Mutating a minibinder against an RloB domain-containing protein

The target was an RloB domain-containing protein from Collinsella: MSVAKNLKRGKPKKSAGDVLFVAVEGKTEEDYISALRRKYRIPGQRLMIHNVGNGPASEVGRFLKELSGNKRYQGVCSSIDYKWCVADTEWEHGWKDCAARPDEIPSRGSSKTLWALSSASFERWLLLHYVPSPPKVNAKRLAAELSKYLPGYSPQHKGLTDQQASELMERLPVALKHAERIRESGCDNDDAFTDVDLLVRQIVAMNSGPLLQ

The starting minibinder was: DYEEALDRAEEIEDPEEAAAKLAEIFRALAEEAKRGNPSPSDRLPERLFDLLYEFWRMIRRARR

In silico complex, binder last:
Amino acid sequence: MSVAKNLKRGKPKKSAGDVLFVAVEGKTEEDYISALRRKYRIPGQRLMIHNVGNGPASEVGRFLKELSGNKRYQGVCSSIDYKWCVADTEWEHGWKDCAARPDEIPSRGSSKTLWALSSASFERWLLLHYVPSPPKVNAKRLAAELSKYLPGYSPQHKGLTDQQASELMERLPVALKHAERIRESGCDNDDAFTDVDLLVRQIVAMNSGPLLQ
Amino acid sequence: DYEEALDRAEEIEDPEEAAAKLAEIFRALAEEAKRGNPSPSDRLPERLFDLLYEFWRMIRRARR
Repeated sequence: MSVAKNLKRGKPKKSAGDVLFVAVEGKTEEDYISALRRKYRIPGQRLMIHNVGNGPASEVGRFLKELSGNKRYQGVCSSIDYKWCVADTEWEHGWKDCAARPDEIPSRGSSKTLWALSSASFERWLLLHYVPSPPKVNAKRLAAELSKYLPGYSPQHKGLTDQQASELMERLPVALKHAERIRESGCDNDDAFTDVDLLVRQIVAMNSGPLLQ
Repeated sequence: DYEEALDRAEEIEDPEEAAAKLAEIFRALAEEAKRGNPSPSDRLPERLFDLLYEFWRMIRRARR
């Protein structure tokens, strides 16, 4: 049973106390997750976003593992309910050695990293906002495809403008529907997939329950 | 106050000591959030985590 099927089976319970950490590799990913946080009015203390800069995703995974195993960091890992890493398979030669597509949701506070991978790149997730089945092509070609749909998008200009983020957020239900259909069909594979929809579903579910007030 | 605590932690010369102090501050912040006392700013938890990651990188590089 896949993580997607588990997340889809029932209405999410209100998760009023959940704290998510999301590591991202680039400005575009950071701006996208920030837009979700704004749209669903999630406090920054409940959805922490960390841009790793020029480091590889494996370095972030090493840091997250260190948080759970080193006395210096006692209690830090357990105070973060879920840890996500958003990464492109293009940047991670041998990503299967350090990351895996999610197969179950870990218990709250677990040291297990959830990988929101996109093959070959995050633009595959962004394309789902516009098309039902993005082509199986490399990251450069995915970026070129996205530029046909997202006004002003250019692979040379890192990040998303406020307008671009807004347009993506308005199309979010469509993106989730497209991702769901691909996952249910079994047509994705290691060369053409995205698991960012699983992270997005968890973030959207945070909107259902404010902290005690 | 948490902002001053972070400022002082940044001034600690020993990266291992700084990282330990930052982890302590993080735990205190998380405990207050559980009690319904959210952080004074949305950026505070992210700043704290970024600092912790940077000191971890320093410690790891120094061990080589």

Every structure and binding outcome described here came from computational prediction, not measurement.

The first step, Y53G/R60H, was predicted to diminish binding sharply. Binder Y53 had rested against target H50 and F63 and hydrogen-bonded to target E59, which also formed a salt bridge with binder R60. The mutant could not be placed reliably, perhaps because both the ring and the charge were gone.

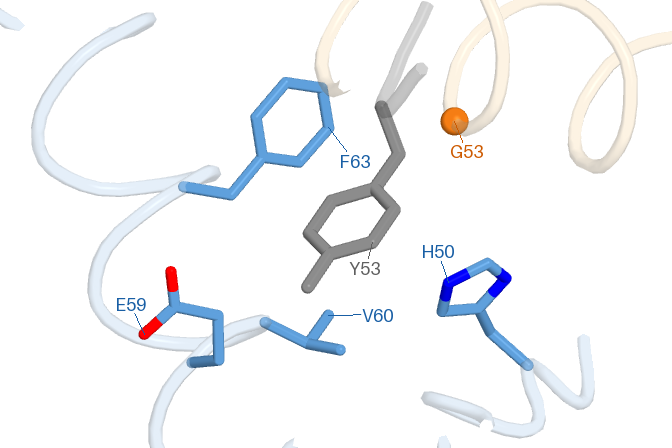
Y53G beside target H50, E59, V60 and F63, with the old side chain gray, the new one orange and target residues blue. In every panel, a dashed line is a polar contact in that particular model; a bond that most other predictions lack is treated as absent in the text.

Step two, A20Y/W56M/R61Y, was predicted to be harmful. In the binder, A20 had touched target R72, W56 had covered target E59, R62, F63 and E66, and R61 had lacked a steady partner. No dependable complex emerged, and losing the broad tryptophan ring was only one possible cause.

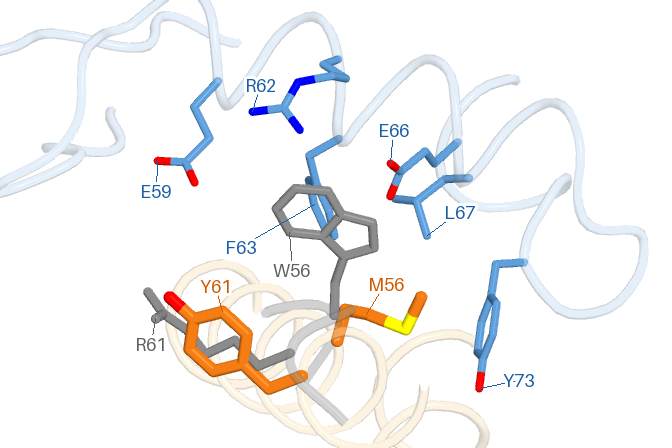
W56M and R61Y with target E59, R62, F63 and E66.

A23L, in step three, was predicted to diminish binding. This alanine in the binder's second helix had sat against target Y73. The mutant's placement was uncertain, but leucine may have needed more room than was available.

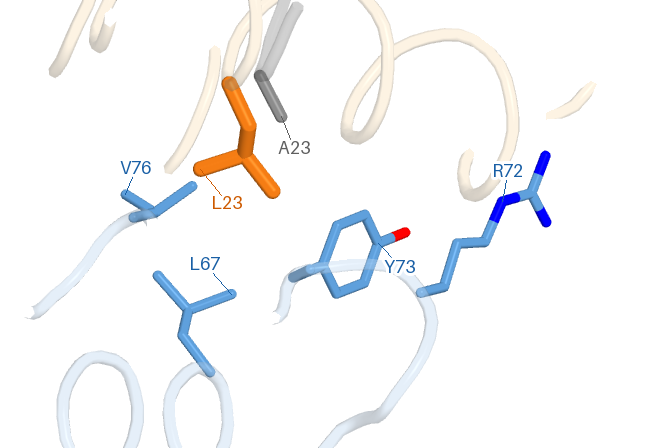
A23L with target L67, R72, Y73 and V76.

Step four, S39N/D42I/E46V, was predicted to be very harmful. Binder loop residues S39 and D42 had hydrogen-bonded to target Q45 and G44, while binder E46 had paired with target R37 and bonded to the target's I49 backbone. Hydrophobic replacements for the acids could not supply such polar links, which might explain why no clear binding mode remained.

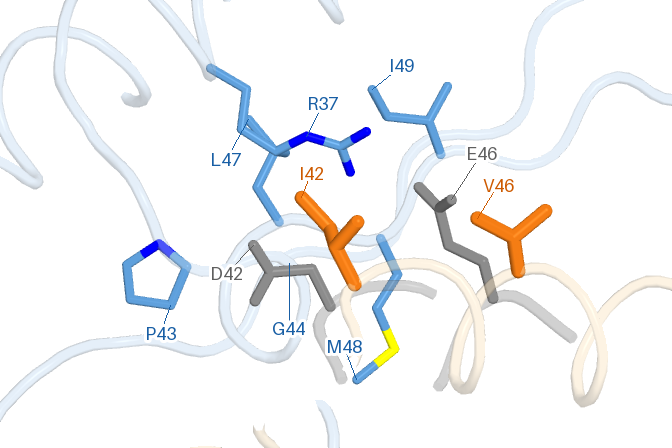
E46V and D42I with target R37, G44, M48 and I49.

For D42T alone, step five, the prediction was diminished binding. Aspartate had hydrogen-bonded to the backbone of target G44. The threonine model was unreliable, though a neutral, branched side chain plausibly suited this loop less well.

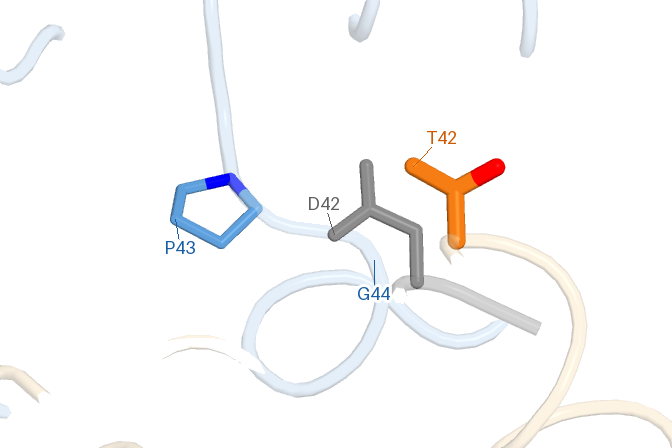
D42T beside target P43 and G44.

Step six, D42S, was also predicted to be harmful, again without a trustworthy complex. Since serine is unbranched, the pair of results suggested that a small hydroxyl side chain could not stand in for aspartate beside target G44.

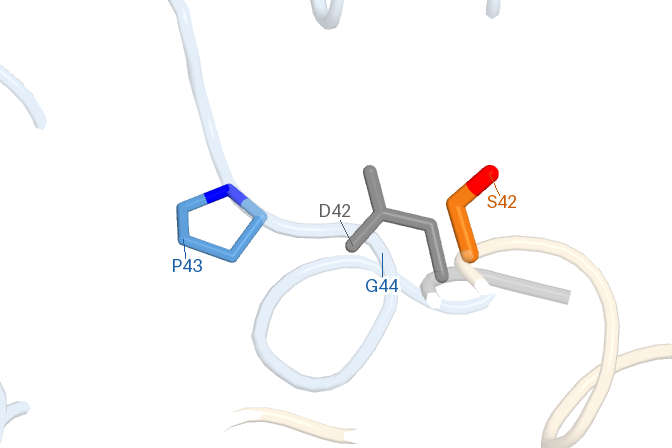
D42S beside target P43 and G44.

F49H, step seven, was predicted to diminish binding greatly. From the binder's third helix, F49 had nestled among target F21, F63, L67 and I80. The mutant found no settled position, probably because histidine was too polar for that hydrophobic pocket. The starting design remained the incumbent.

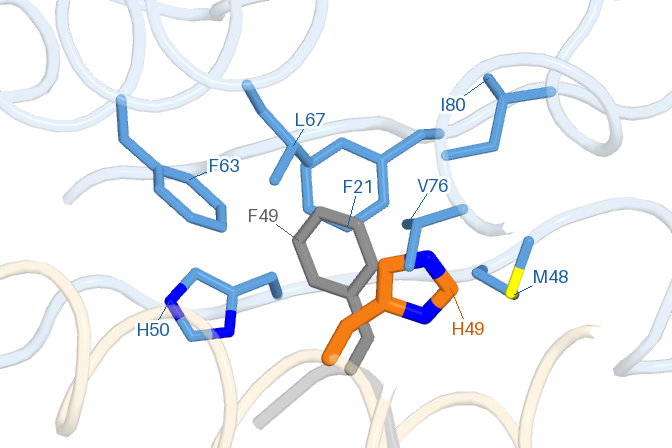
F49H among target F21, F63, L67 and I80.

Step eight, A30M, was predicted to boost binding and gave a new incumbent. Alanine, in the binder's second helix, had only grazed target S79, whereas methionine lay against both S79 and V19 of the target. Its long, flexible side chain apparently reached surface that had gone unused.

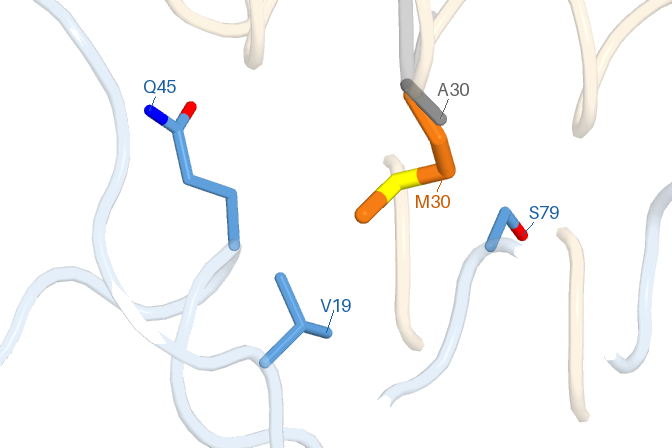
A30M with target V19, Q45 and S79.

Step nine brought D42P/W56Y/R57H, which was predicted to be harmful. Proline lost the hydrogen bond to target G44, and histidine lost the salt bridge to target E59. Tyrosine kept target F63 and gained a hydrogen bond to target E66, but no longer covered target E59 or R62. The losses presumably outweighed the gains, though no single mutation could be blamed.

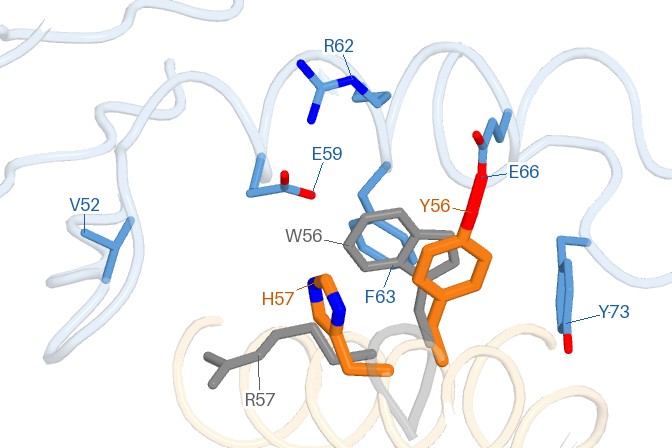
W56Y and R57H with target E59, R62, F63 and E66.

F26L/M30T/P38S, step ten, was predicted to be harmless but no improvement, so the incumbent stayed. Binder L26 kept target V76 while losing target M48 and I80. Binder T30 retained methionine's partners and added a hydrogen bond to target S79, and binder position 38 still only brushed target Q45. These changes, with some new packing nearby, may have cancelled out.

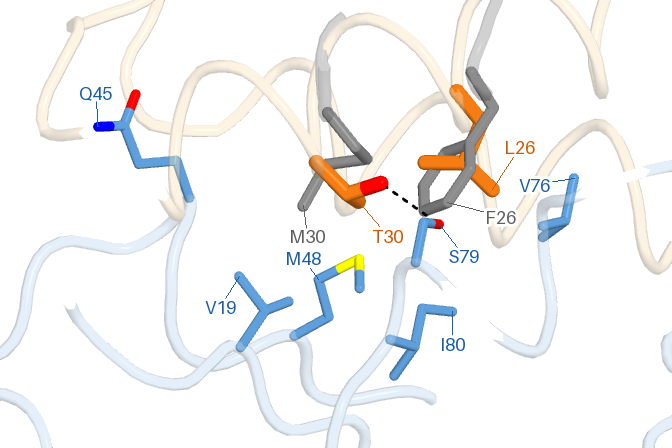
M30T and F26L with target V19, M48, V76, S79 and I80.

In step eleven, A20K/L52A/I59V was predicted to diminish binding severely. Binder A20 had adjoined target R72, binder L52 had leaned on target F63 and Y73, and binder I59 had scarcely reached that tyrosine. Without a reliable model, repulsion between lysine and arginine and the loss of leucine's packing both remained plausible causes.

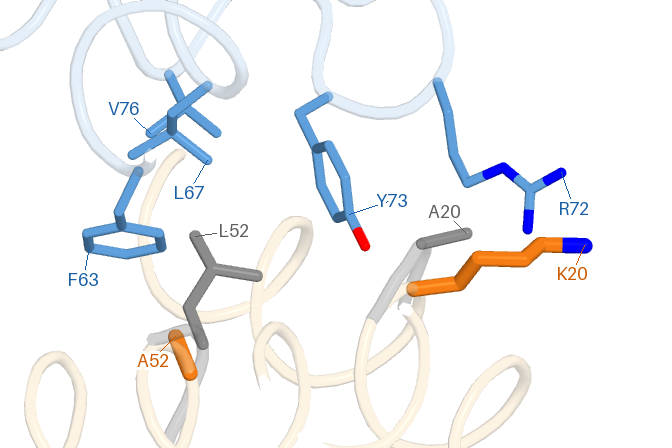
L52A and A20K with target F63, R72 and Y73.

Step twelve, F26S, was predicted to be very harmful. The binder's ring had covered target M48, V76 and I80, and serine left the complex poorly defined. As leucine had been tolerated alongside other mutations, this position seemed to need hydrophobic bulk.

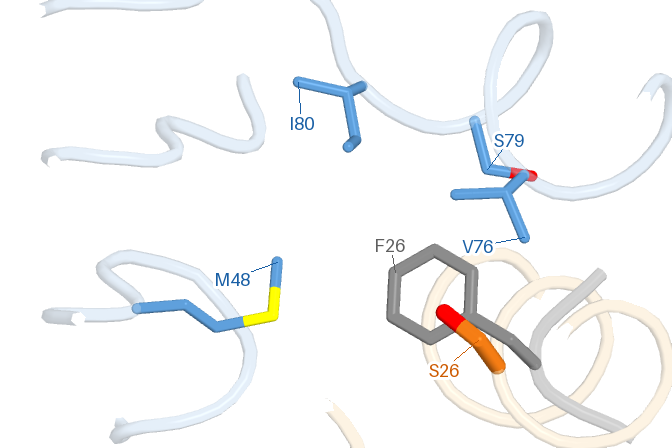
F26S with target M48, V76, S79 and I80.

For A19L, step thirteen, the prediction was greatly diminished binding. Both side chains touched target Y73. Elsewhere, binder R27 lost its hydrogen bond to the target's Q74 backbone and some packing shifted, but these modest changes did not explain so large a drop.

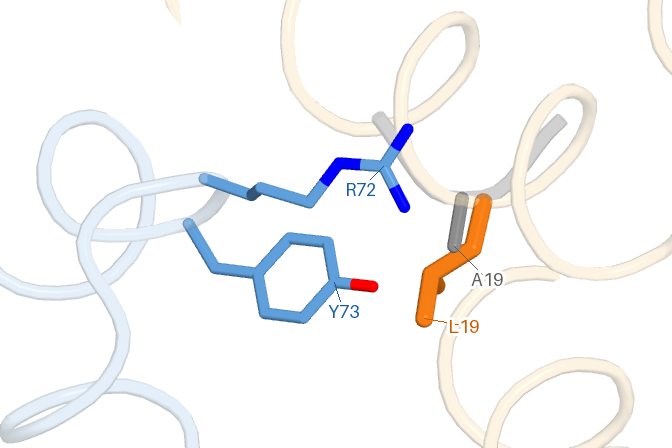
A19L beside target R72 and Y73.

Step fourteen, S39P/F49W/Y53H, was predicted to be helpful and joined A30M in the incumbent. Binder W49 kept phenylalanine's pocket contacts and extended to target M48, H50, L64 and V76. Binder H53 hydrogen-bonded to target H50 and E59, while binder P39 stayed against target Q45 but gave up a backbone hydrogen bond. Binder R57 also gained a bond to the target's V52 backbone. A fuller pocket with a better-matched polar rim was a reasonable interpretation, although this step could not divide the credit.

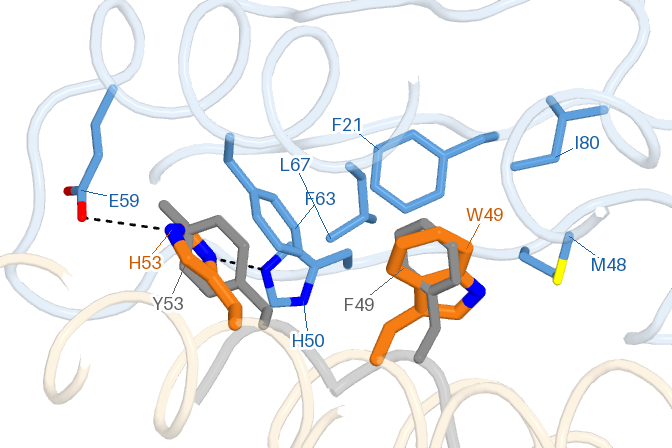
F49W and Y53H with target F21, M48, H50, E59 and F63.

The reversion H53Y, step fifteen, was predicted to diminish binding sharply and was not kept. Tyrosine still touched target H50 and F63 and bonded to target E59. However, the hydrogen bond to target H50 disappeared, as did the one between binder R57 and target V52, and gains elsewhere did not compensate. Histidine therefore mattered in this background, probably because its compact ring could bridge target H50 and E59.

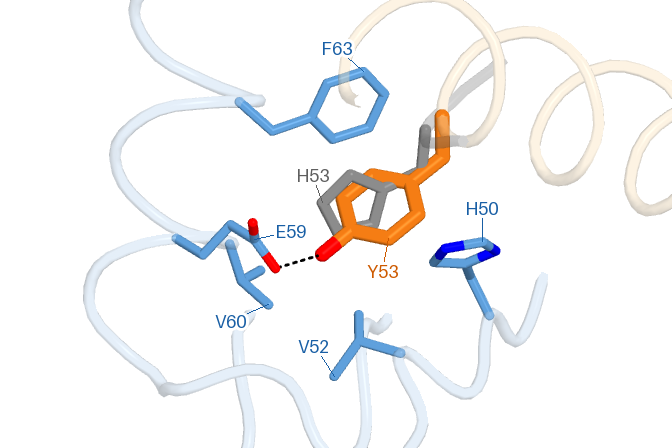
H53Y with target H50, V52, E59 and F63.

Step sixteen, R35N/E46D, was predicted to boost binding and was carried forward. Binder position 35 had no steady contact before or after. Binder D46 kept the salt bridge to target R37, bonded to the target's I49 backbone and no longer sat close to the negative charge of target E30. Binder L29, M30 and N37 also gained contacts with target Q45. The shorter acid may have eased repulsion, but neither mutation was tested alone.

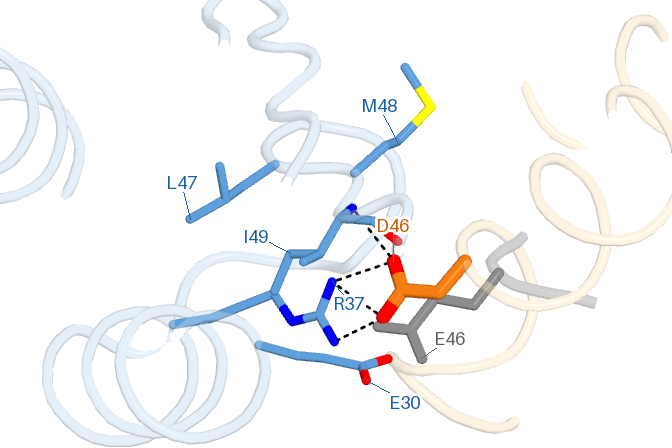
E46D with target E30, R37 and I49.

The best design overall carried A30M/R35N/S39P/E46D/F49W/Y53H. It had a confidently modelled interface and was predicted to bind far better than the start.

Its sequence was: DYEEALDRAEEIEDPEEAAAKLAEIFRALMEEAKNGNPPPSDRLPDRLWDLLHEFWRMIRRARR

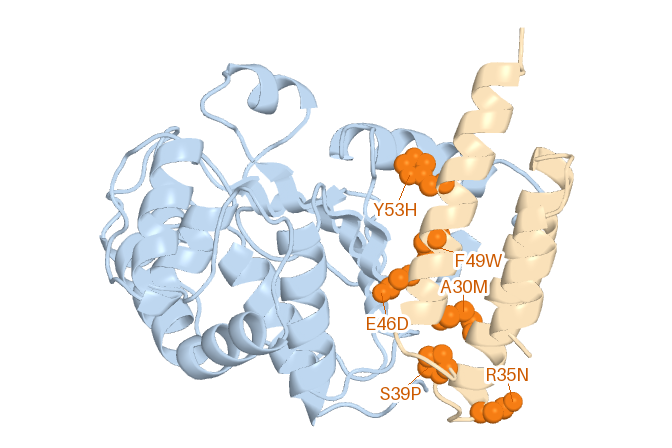
The whole final complex, with the target pale blue, the binder pale orange and side chains that differ from the start as orange spheres.

So what did this target want from a binder? The predictions favored a hydrophobic center, with a large aromatic at binder position 49 in the pocket around target F21 and F63, and hydrophobic bulk at binder position 26. Binder position 30 did well with a side chain reaching target V19 and S79. Binder L52 and W56 extended the packing over target F63, although they were changed only in combinations.

Around that center, the predictions favored specific polar groups on the binder: histidine at 53 for target H50 and E59, aspartate at 42 beside target G44 and, less certainly, a short acid at 46 for target R37 and arginine at 57 for target E59. They argued against polar replacements at binder positions 26 and 49, against serine or threonine at 42, and against leucine at 19 or 23, where small alanines faced target Y73.